The target is a type II toxin-antitoxin system RelE/ParE family toxin from Varibaculum, possibly one domain of it.

Target sequence: MSARYTVSYTRAAYNDLRGISSYISNSLLAPESAKRQTENLREQIRDLDTLPLRYPLVGWEPWRSMGIRRVAAGKYVIFYEVDENQEKVEVIRVVYSGRNLEEITKDLEK

The binder is a nanobody, and both chains are numbered sequentially from their first residue.

Starting design: QVQLQESGGGLVQPGGSLRLSCAASGSISSIEIRGWYRQAPGKQRELVAAIMNNSRTYYADSVKGRFTISRDNAKNTVYLQMNSLKPEDTAVYYCTAAGIDARNPYWGQGTQVTVSS

Computed backbone of the complex, before any changes:
Amino acid sequence: MSARYTVSYTRAAYNDLRGISSYISNSLLAPESAKRQTENLREQIRDLDTLPLRYPLVGWEPWRSMGIRRVAAGKYVIFYEVDENQEKVEVIRVVYSGRNLEEITKDLEK
Amino acid sequence: QVQLQESGGGLVQPGGSLRLSCAASGSISSIEIRGWYRQAPGKQRELVAAIMNNSRTYYADSVKGRFTISRDNAKNTVYLQMNSLKPEDTAVYYCTAAGIDARNPYWGQGTQVTVSS
């Protein structure tokens, strides 16, 4: 069986999640959707505890040479790094794409 | 916008040392990584060293053990300490800074390092 990595957040990544929740809840007036989206993001992040090398490296420097990886989670991108020796994953940032805010709003109207 | 200003380049003999500095100003809150590239005549620009906000570092194999990147957050400045310099380290050294989601880093104007007898 594969190793199980310890997954942690930088302070910036933690604040990214809070900001996402606050924006959806307070600016888009969709607190139930904020709860669902935030939980989906946390679940995707927890799943990095196994096979964290399965997602690609960031395609631009200097992040690629630093070994920073990215994974899409809906309208957001999770940036993380893997320490194979210590079996740790650290989530660096969670960034929304910006180009799918209209799609999020449409989903809420359904 | 971020402005980057390099200093500390010059002429040095083989085996010598130099310390490069890169001061940053402007909208630096989005910067997650800072580093140094170099470009020798007729060669492509190559990443030499980088440092993340969490203090993790990267070094190209050609400089490991000889170069050290560090930063002083109070001065918004990163340093590249270059020891045991070799003629092949001769290049223009460029400071860089980038956010995690940006594809194009900011660049300084460059500082010349020449290692020659």

Structures and outcomes alike are computed: every gain or loss described here is a predicted change in binding, and none has been measured.

What happens when two positions in the binder's second binding loop (CDR2) change together, A50->D + N54->F? The predicted effect is negative, and the starting design remains the incumbent. Before the change, A50 lightly touches the target's M66, and N54 hydrogen-bonds to the target's E90. The variant's modelled placement is too uncertain to read new contacts from. One plausible reason is that phenylalanine's side chain cannot hydrogen-bond to E90 as asparagine's does, but the trial doesn't separate the two replacements.

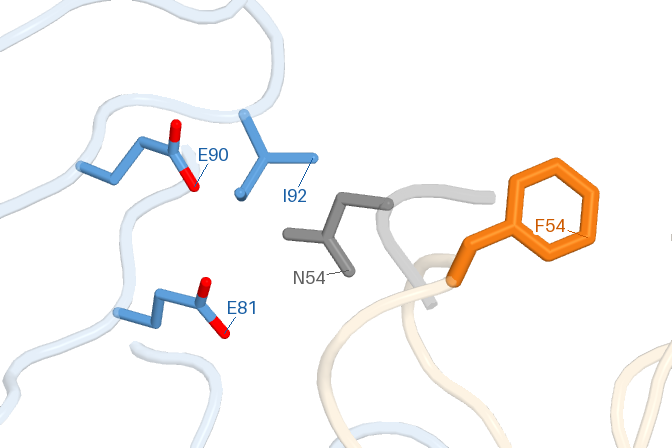
N54->F, with the old side chain in gray, the new one in orange and target residues E81, E90 and I92 in blue, the variant laid onto the earlier design's pose. Here and below, any dashes link polar atoms that lie close in one sampled model; only those that persist from model to model count as bonds in the text.

Now the third binding loop, CDR3. How does the complex respond to I100->E + R103->K? This pair is predicted to be severely damaging, so the incumbent stands. I100 sits against the target's W63, F79, I92 and R93, and its backbone hydrogen-bonds to W60; R103 packs against W60 too. No trustworthy pose emerges for the variant. Lysine keeps the positive charge at 103, whereas glutamate puts a negative charge where a greasy side chain met F79 and I92, which may be the main problem.

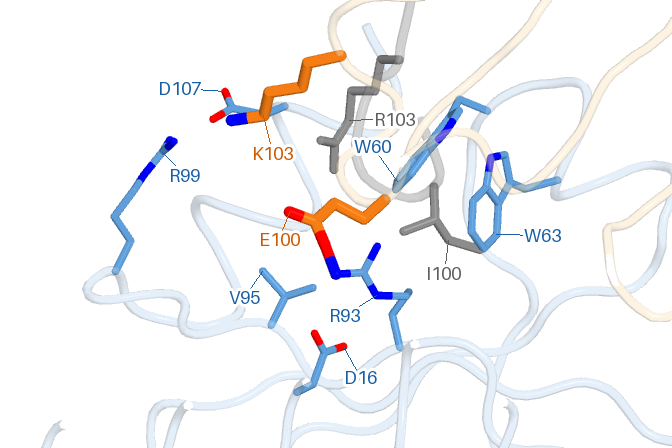
I100->E and R103->K, with target residues D16, W60, W63, R93, V95, R99 and D107.

Two places earlier in CDR3, a small alanine lies near the target's P62 and W63. What does A98->Q do? It is predicted to stabilize the complex, and the variant becomes the incumbent. The alanine makes only light contact; the glutamine's side chain hydrogen-bonds to the backbone of the target's E61. In exchange, I100 gives up its backbone hydrogen bond to W60. The gain probably comes from glutamine's combination of length and uncharged polarity.

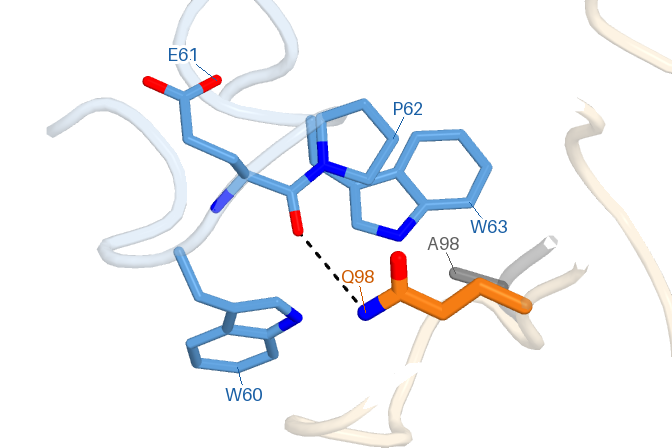
A98->Q, with target residues W60, E61, P62 and W63.

Can the hydrophobic side chains of the first two loops be reshuffled, as in I33->V + A50->I + M52->F? I33 is in CDR1, the other two in CDR2. The trio is predicted to destabilize the complex, and the incumbent keeps its place. V33 holds W63 but loses the target's P62 and M66. I50 settles on P62, while F52 keeps W63 and M66 but drops I68 and I92. Elsewhere, the binder's L47, R56 and Y58 lose contacts with P62, E81 and S65; D101 gains F79, and R103 gains a salt bridge to the target's D107. Perhaps the altered sizes upset a close fit, though no single replacement can be blamed.

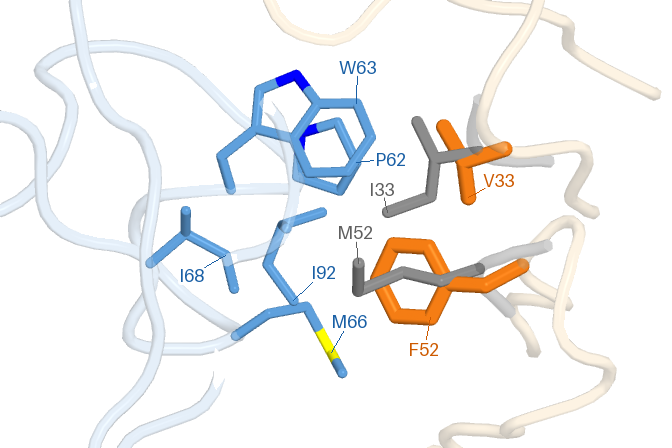
I33->V and M52->F, with target residues P62, W63, M66, I68 and I92.

E32 in CDR1 forms a salt bridge with the target's R93. What follows from E32->N + I100->L? The predicted effect is negative, and the incumbent is unchanged. N32 still packs against W63 but has only a hydrogen bond to R93. L100 touches the same four target residues as I100 did: W63, F79, I92 and R93. Losing the negative charge opposite an arginine is a likely cost, yet leucine's different shape could also contribute.

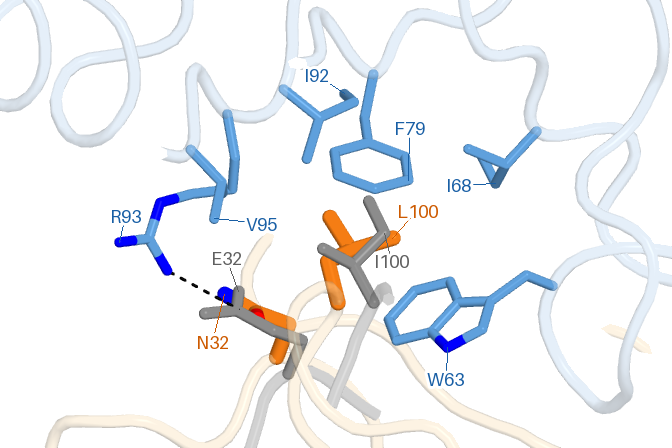
E32->N and I100->L, with target residues W63, I68, F79, I92, R93 and V95.

What if a tyrosine shrinks while a glycine grows, in T57->V + Y58->A + G99->R? The first two positions are in CDR2, the third in CDR3. Together they are predicted to be advantageous, and the variant takes over as the incumbent. On paper, much is given up: A58 merely grazes M66 where Y58 packed against S65 and M66, and the backbone hydrogen bond from position 99 to W63 disappears. V57 touches M66 as lightly as T57 did. The binder's R56, however, now packs against M66 and hydrogen-bonds to its backbone. These contacts don't clearly explain the gain, nor show which replacement brings it.

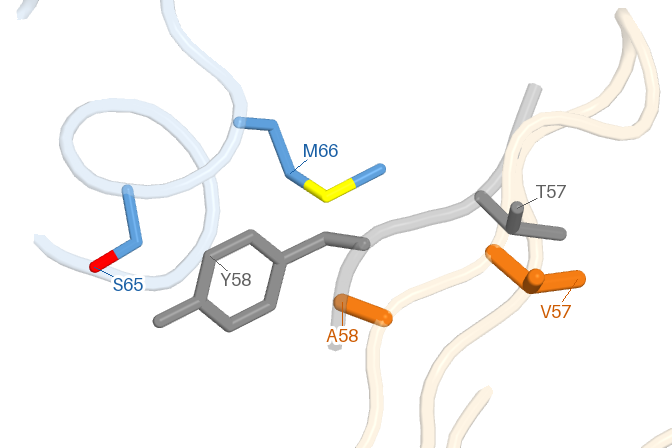
T57->V and Y58->A, with target residues S65 and M66.

Back in CDR1, does the length of the acid matter? Try E32->D, which keeps the charge on a shorter side chain. The replacement is predicted to stabilize the complex, and becomes part of the incumbent. D32 retains both the packing against W63 and R93 and the salt bridge to R93. Around it, M52 gains I92 and A58 gains S65, while R56 loses its packing on M66, I100 loses I92, and A102 loses a backbone hydrogen bond to W60. Keeping the negative charge fits the arginine opposite; why the shorter acid does better isn't evident from the contacts.

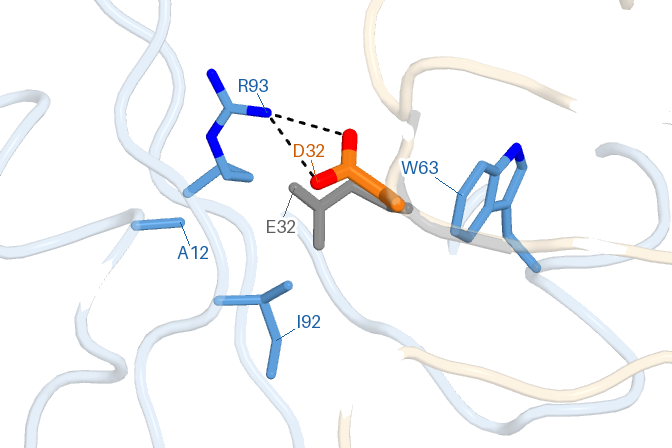
E32->D, with target residues A12, W63, I92 and R93.

Position 98 now holds glutamine, packed against the target's W63. Would a greasy side chain of similar size serve, as in Q98->L? It is predicted to be damaging, and the incumbent holds. Leucine actually touches more of the target, adding P62 to W63. Its lack of polarity may be what counts against it at this spot.

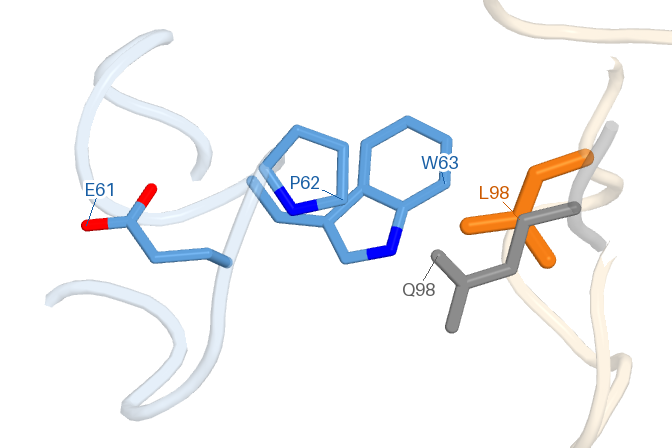
Q98->L, with target residues E61, P62 and W63.

And a long side chain that is polar but charged, Q98->K? Here too the predicted effect is negative, leaving the incumbent in place. K98 keeps the packing on W63 and adds a side-chain hydrogen bond to the backbone of the target's E61, so the contacts alone would suggest a gain. They don't explain the loss.

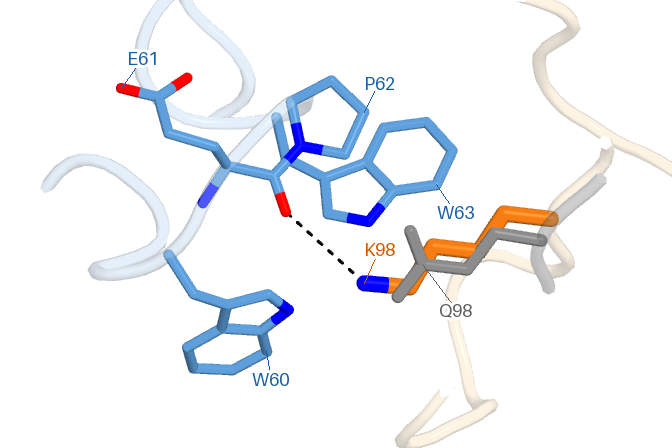
Q98->K, with target residues W60, E61, P62 and W63.

What happens when two larger side chains are trimmed, I33->A in CDR1 + R56->N in CDR2? The pair is predicted to be advantageous and is carried forward as the new incumbent. A33 keeps W63 and lets go of P62. R56 had a salt bridge to the target's E81 and a hydrogen bond to the backbone of M66; N56 has a hydrogen bond to E81. Nearby, A50 now packs against P62 and M66, and M52 against W63. Smaller side chains may let these neighbors settle closer, but the credit can't be divided.

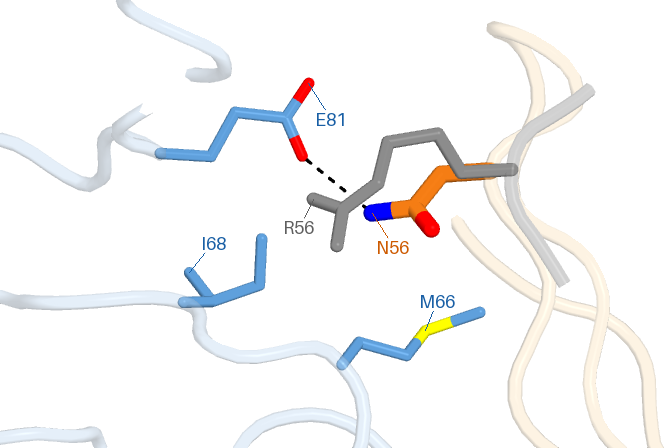
R56->N, with target residues M66, I68 and E81.

Does an acid shorter than glutamate suit position 100? The trial is I51->L + I100->D. It is predicted to destabilize the complex strongly, so the incumbent remains. I51, in CDR2, only skims M66, whereas I100 packs against W63, F79, I92 and R93. The variant has no dependable pose to compare. As with glutamate, a charged side chain probably sits poorly beside F79 and I92, although the leucine was changed at the same time.

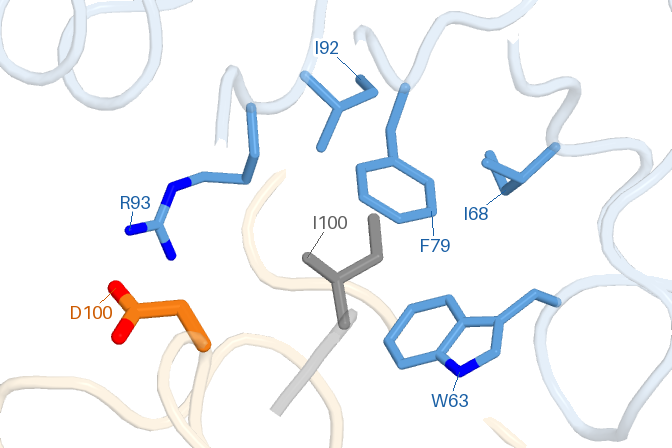
I100->D, with target residues W63, I68, F79, I92 and R93, the variant laid onto the earlier design's pose.

Two CDR2 positions change next, one gaining a charge and the other an aromatic ring: what comes of I51->K + A58->F? The predicted effect is positive, and this variant becomes the incumbent. K51 still only brushes M66. F58 touches S65 and M66, just as A58 did, while N56 gains packing on M66 and A50 loses P62. Phenylalanine's larger hydrophobic surface may help against M66, but the lysine could share the credit.

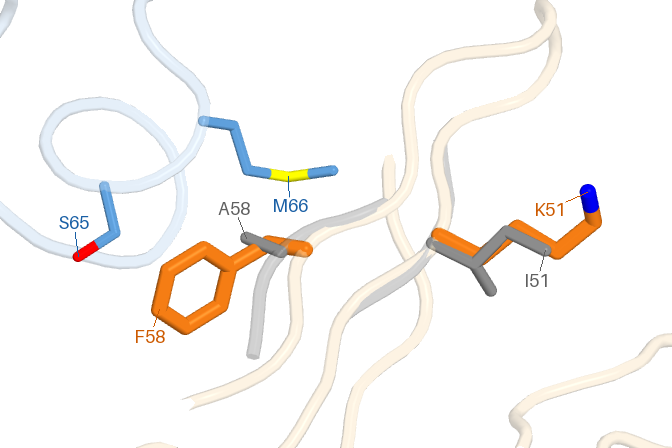
I51->K and A58->F, with target residues S65 and M66.

N54 in CDR2 faces two target acids, E81 and E90, and hydrogen-bonds to both. Should a positive charge do better there, as in N54->K? It is predicted to be damaging, and the incumbent stays. Lysine makes only slight contact with E90 and forms neither hydrogen bond; F58 also loses its packing on M66. Opposite charges look attractive on paper, but the lost hydrogen bonds seem to matter more.

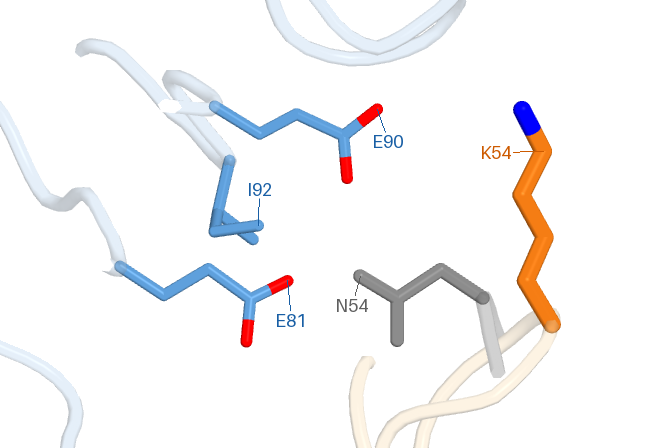
N54->K, with target residues E81, E90 and I92.

What if position 100 becomes polar without a charge, through I100->N? The replacement is predicted to be highly damaging, and the incumbent is kept. N100 still reaches W63, F79 and R93 but loses I92, and F58 again loses M66. A polar amide is likely a poor substitute for a greasy side chain here; with nothing else altered, the loss belongs to this replacement.

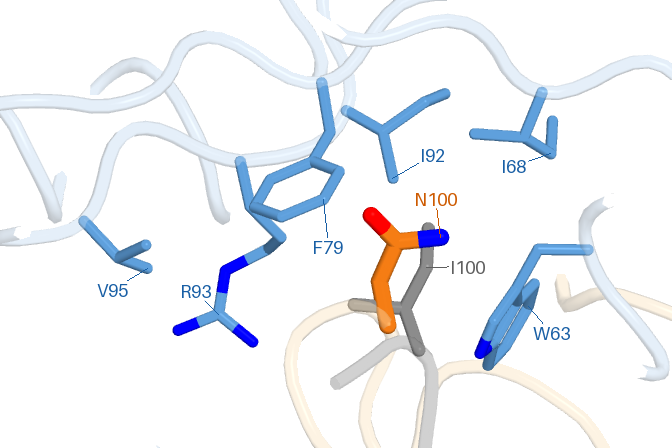
I100->N, with target residues W63, I68, F79, I92, R93 and V95.

Could a rigid residue hold the loop in place? Consider A50->T + I100->P. A large negative effect is predicted, and the incumbent survives. T50 adds P62 to its contact with M66, and P100 regains a backbone hydrogen bond to W60, yet I92 is lost, the whole pose shifts, and D32 no longer packs against W63. Proline's restricted backbone may force the loop into a less suitable shape, though threonine's part is unknown.

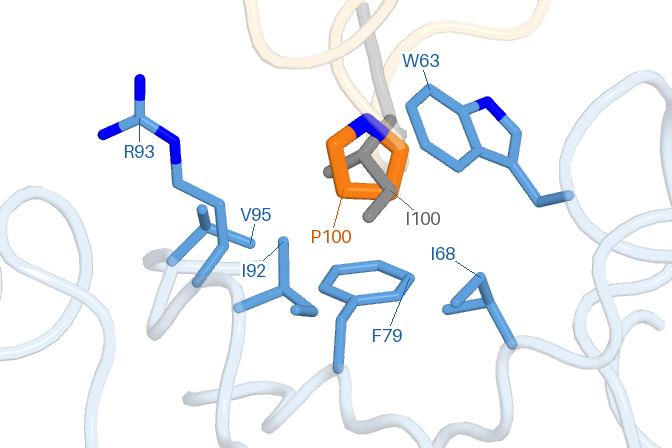
I100->P, with target residues W63, I68, F79, I92, R93 and V95.

Finally in this line of questions, is bigger better? Take F58->I + R99->W + I100->F. The trio is predicted to be strongly destabilizing, and the incumbent is not replaced. F100 keeps all four of isoleucine's contacts and adds I68; I58 still packs against S65 and M66, and W99 grazes W63 as the binder's R99 did. But D32 loses its packing on R93, N54 loses its hydrogen bond to E90, and A50 trades M66 for P62. The added bulk may push neighboring residues out of place, with no way to say which replacement does most harm.

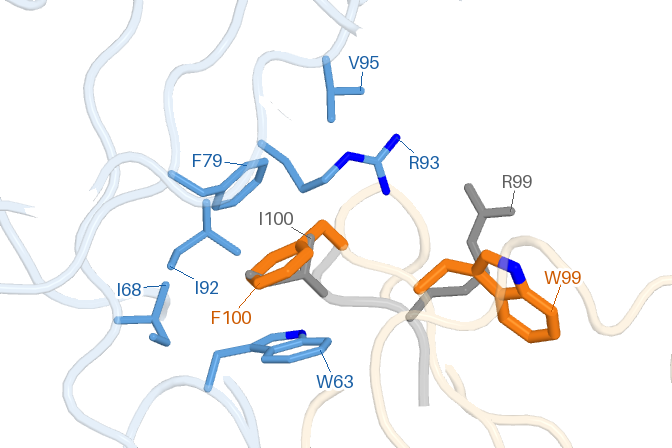
R99->W and I100->F, with target residues W63, I68, F79, I92, R93 and V95.

The overall best is therefore the design that gained K51 and F58, predicted to bind far better than the starting one.

Final design: QVQLQESGGGLVQPGGSLRLSCAASGSISSIDARGWYRQAPGKQRELVAAKMNNSNVFYADSVKGRFTISRDNAKNTVYLQMNSLKPEDTAVYYCTAQRIDARNPYWGQGTQVTVSS

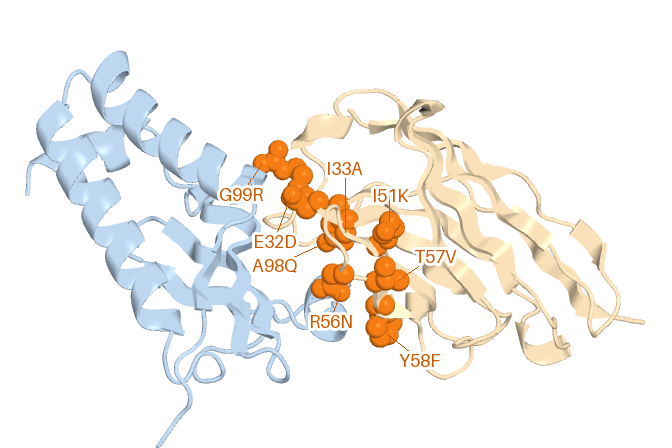
The whole final complex, with the target in pale blue, the binder in pale orange and the side chains that differ from the start as orange spheres.

What does this target want from a binder? The predictions favor isoleucine at position 100, against W63, F79, I92 and R93. Asparagine alone is badly damaging there, and acids, leucine, proline and phenylalanine all fare worse in combinations. Position 32 wants a negative charge facing R93, with aspartate preferred to glutamate. Position 98 wants glutamine: alanine, leucine and lysine each do worse. Position 54 wants asparagine, able to hydrogen-bond to E81 and E90; lysine fails despite its charge.

Other lessons are less certain, because replacements came together. Alanine at 33 and asparagine at 56 are favored as a pair, as are lysine at 51 and phenylalanine at 58. Alanine at 50 and methionine at 52 are best left alone, since every combination that altered them did worse. Above all, the predictions advise against charge, polarity or extra bulk at position 100, and against judging a replacement by its number of contacts.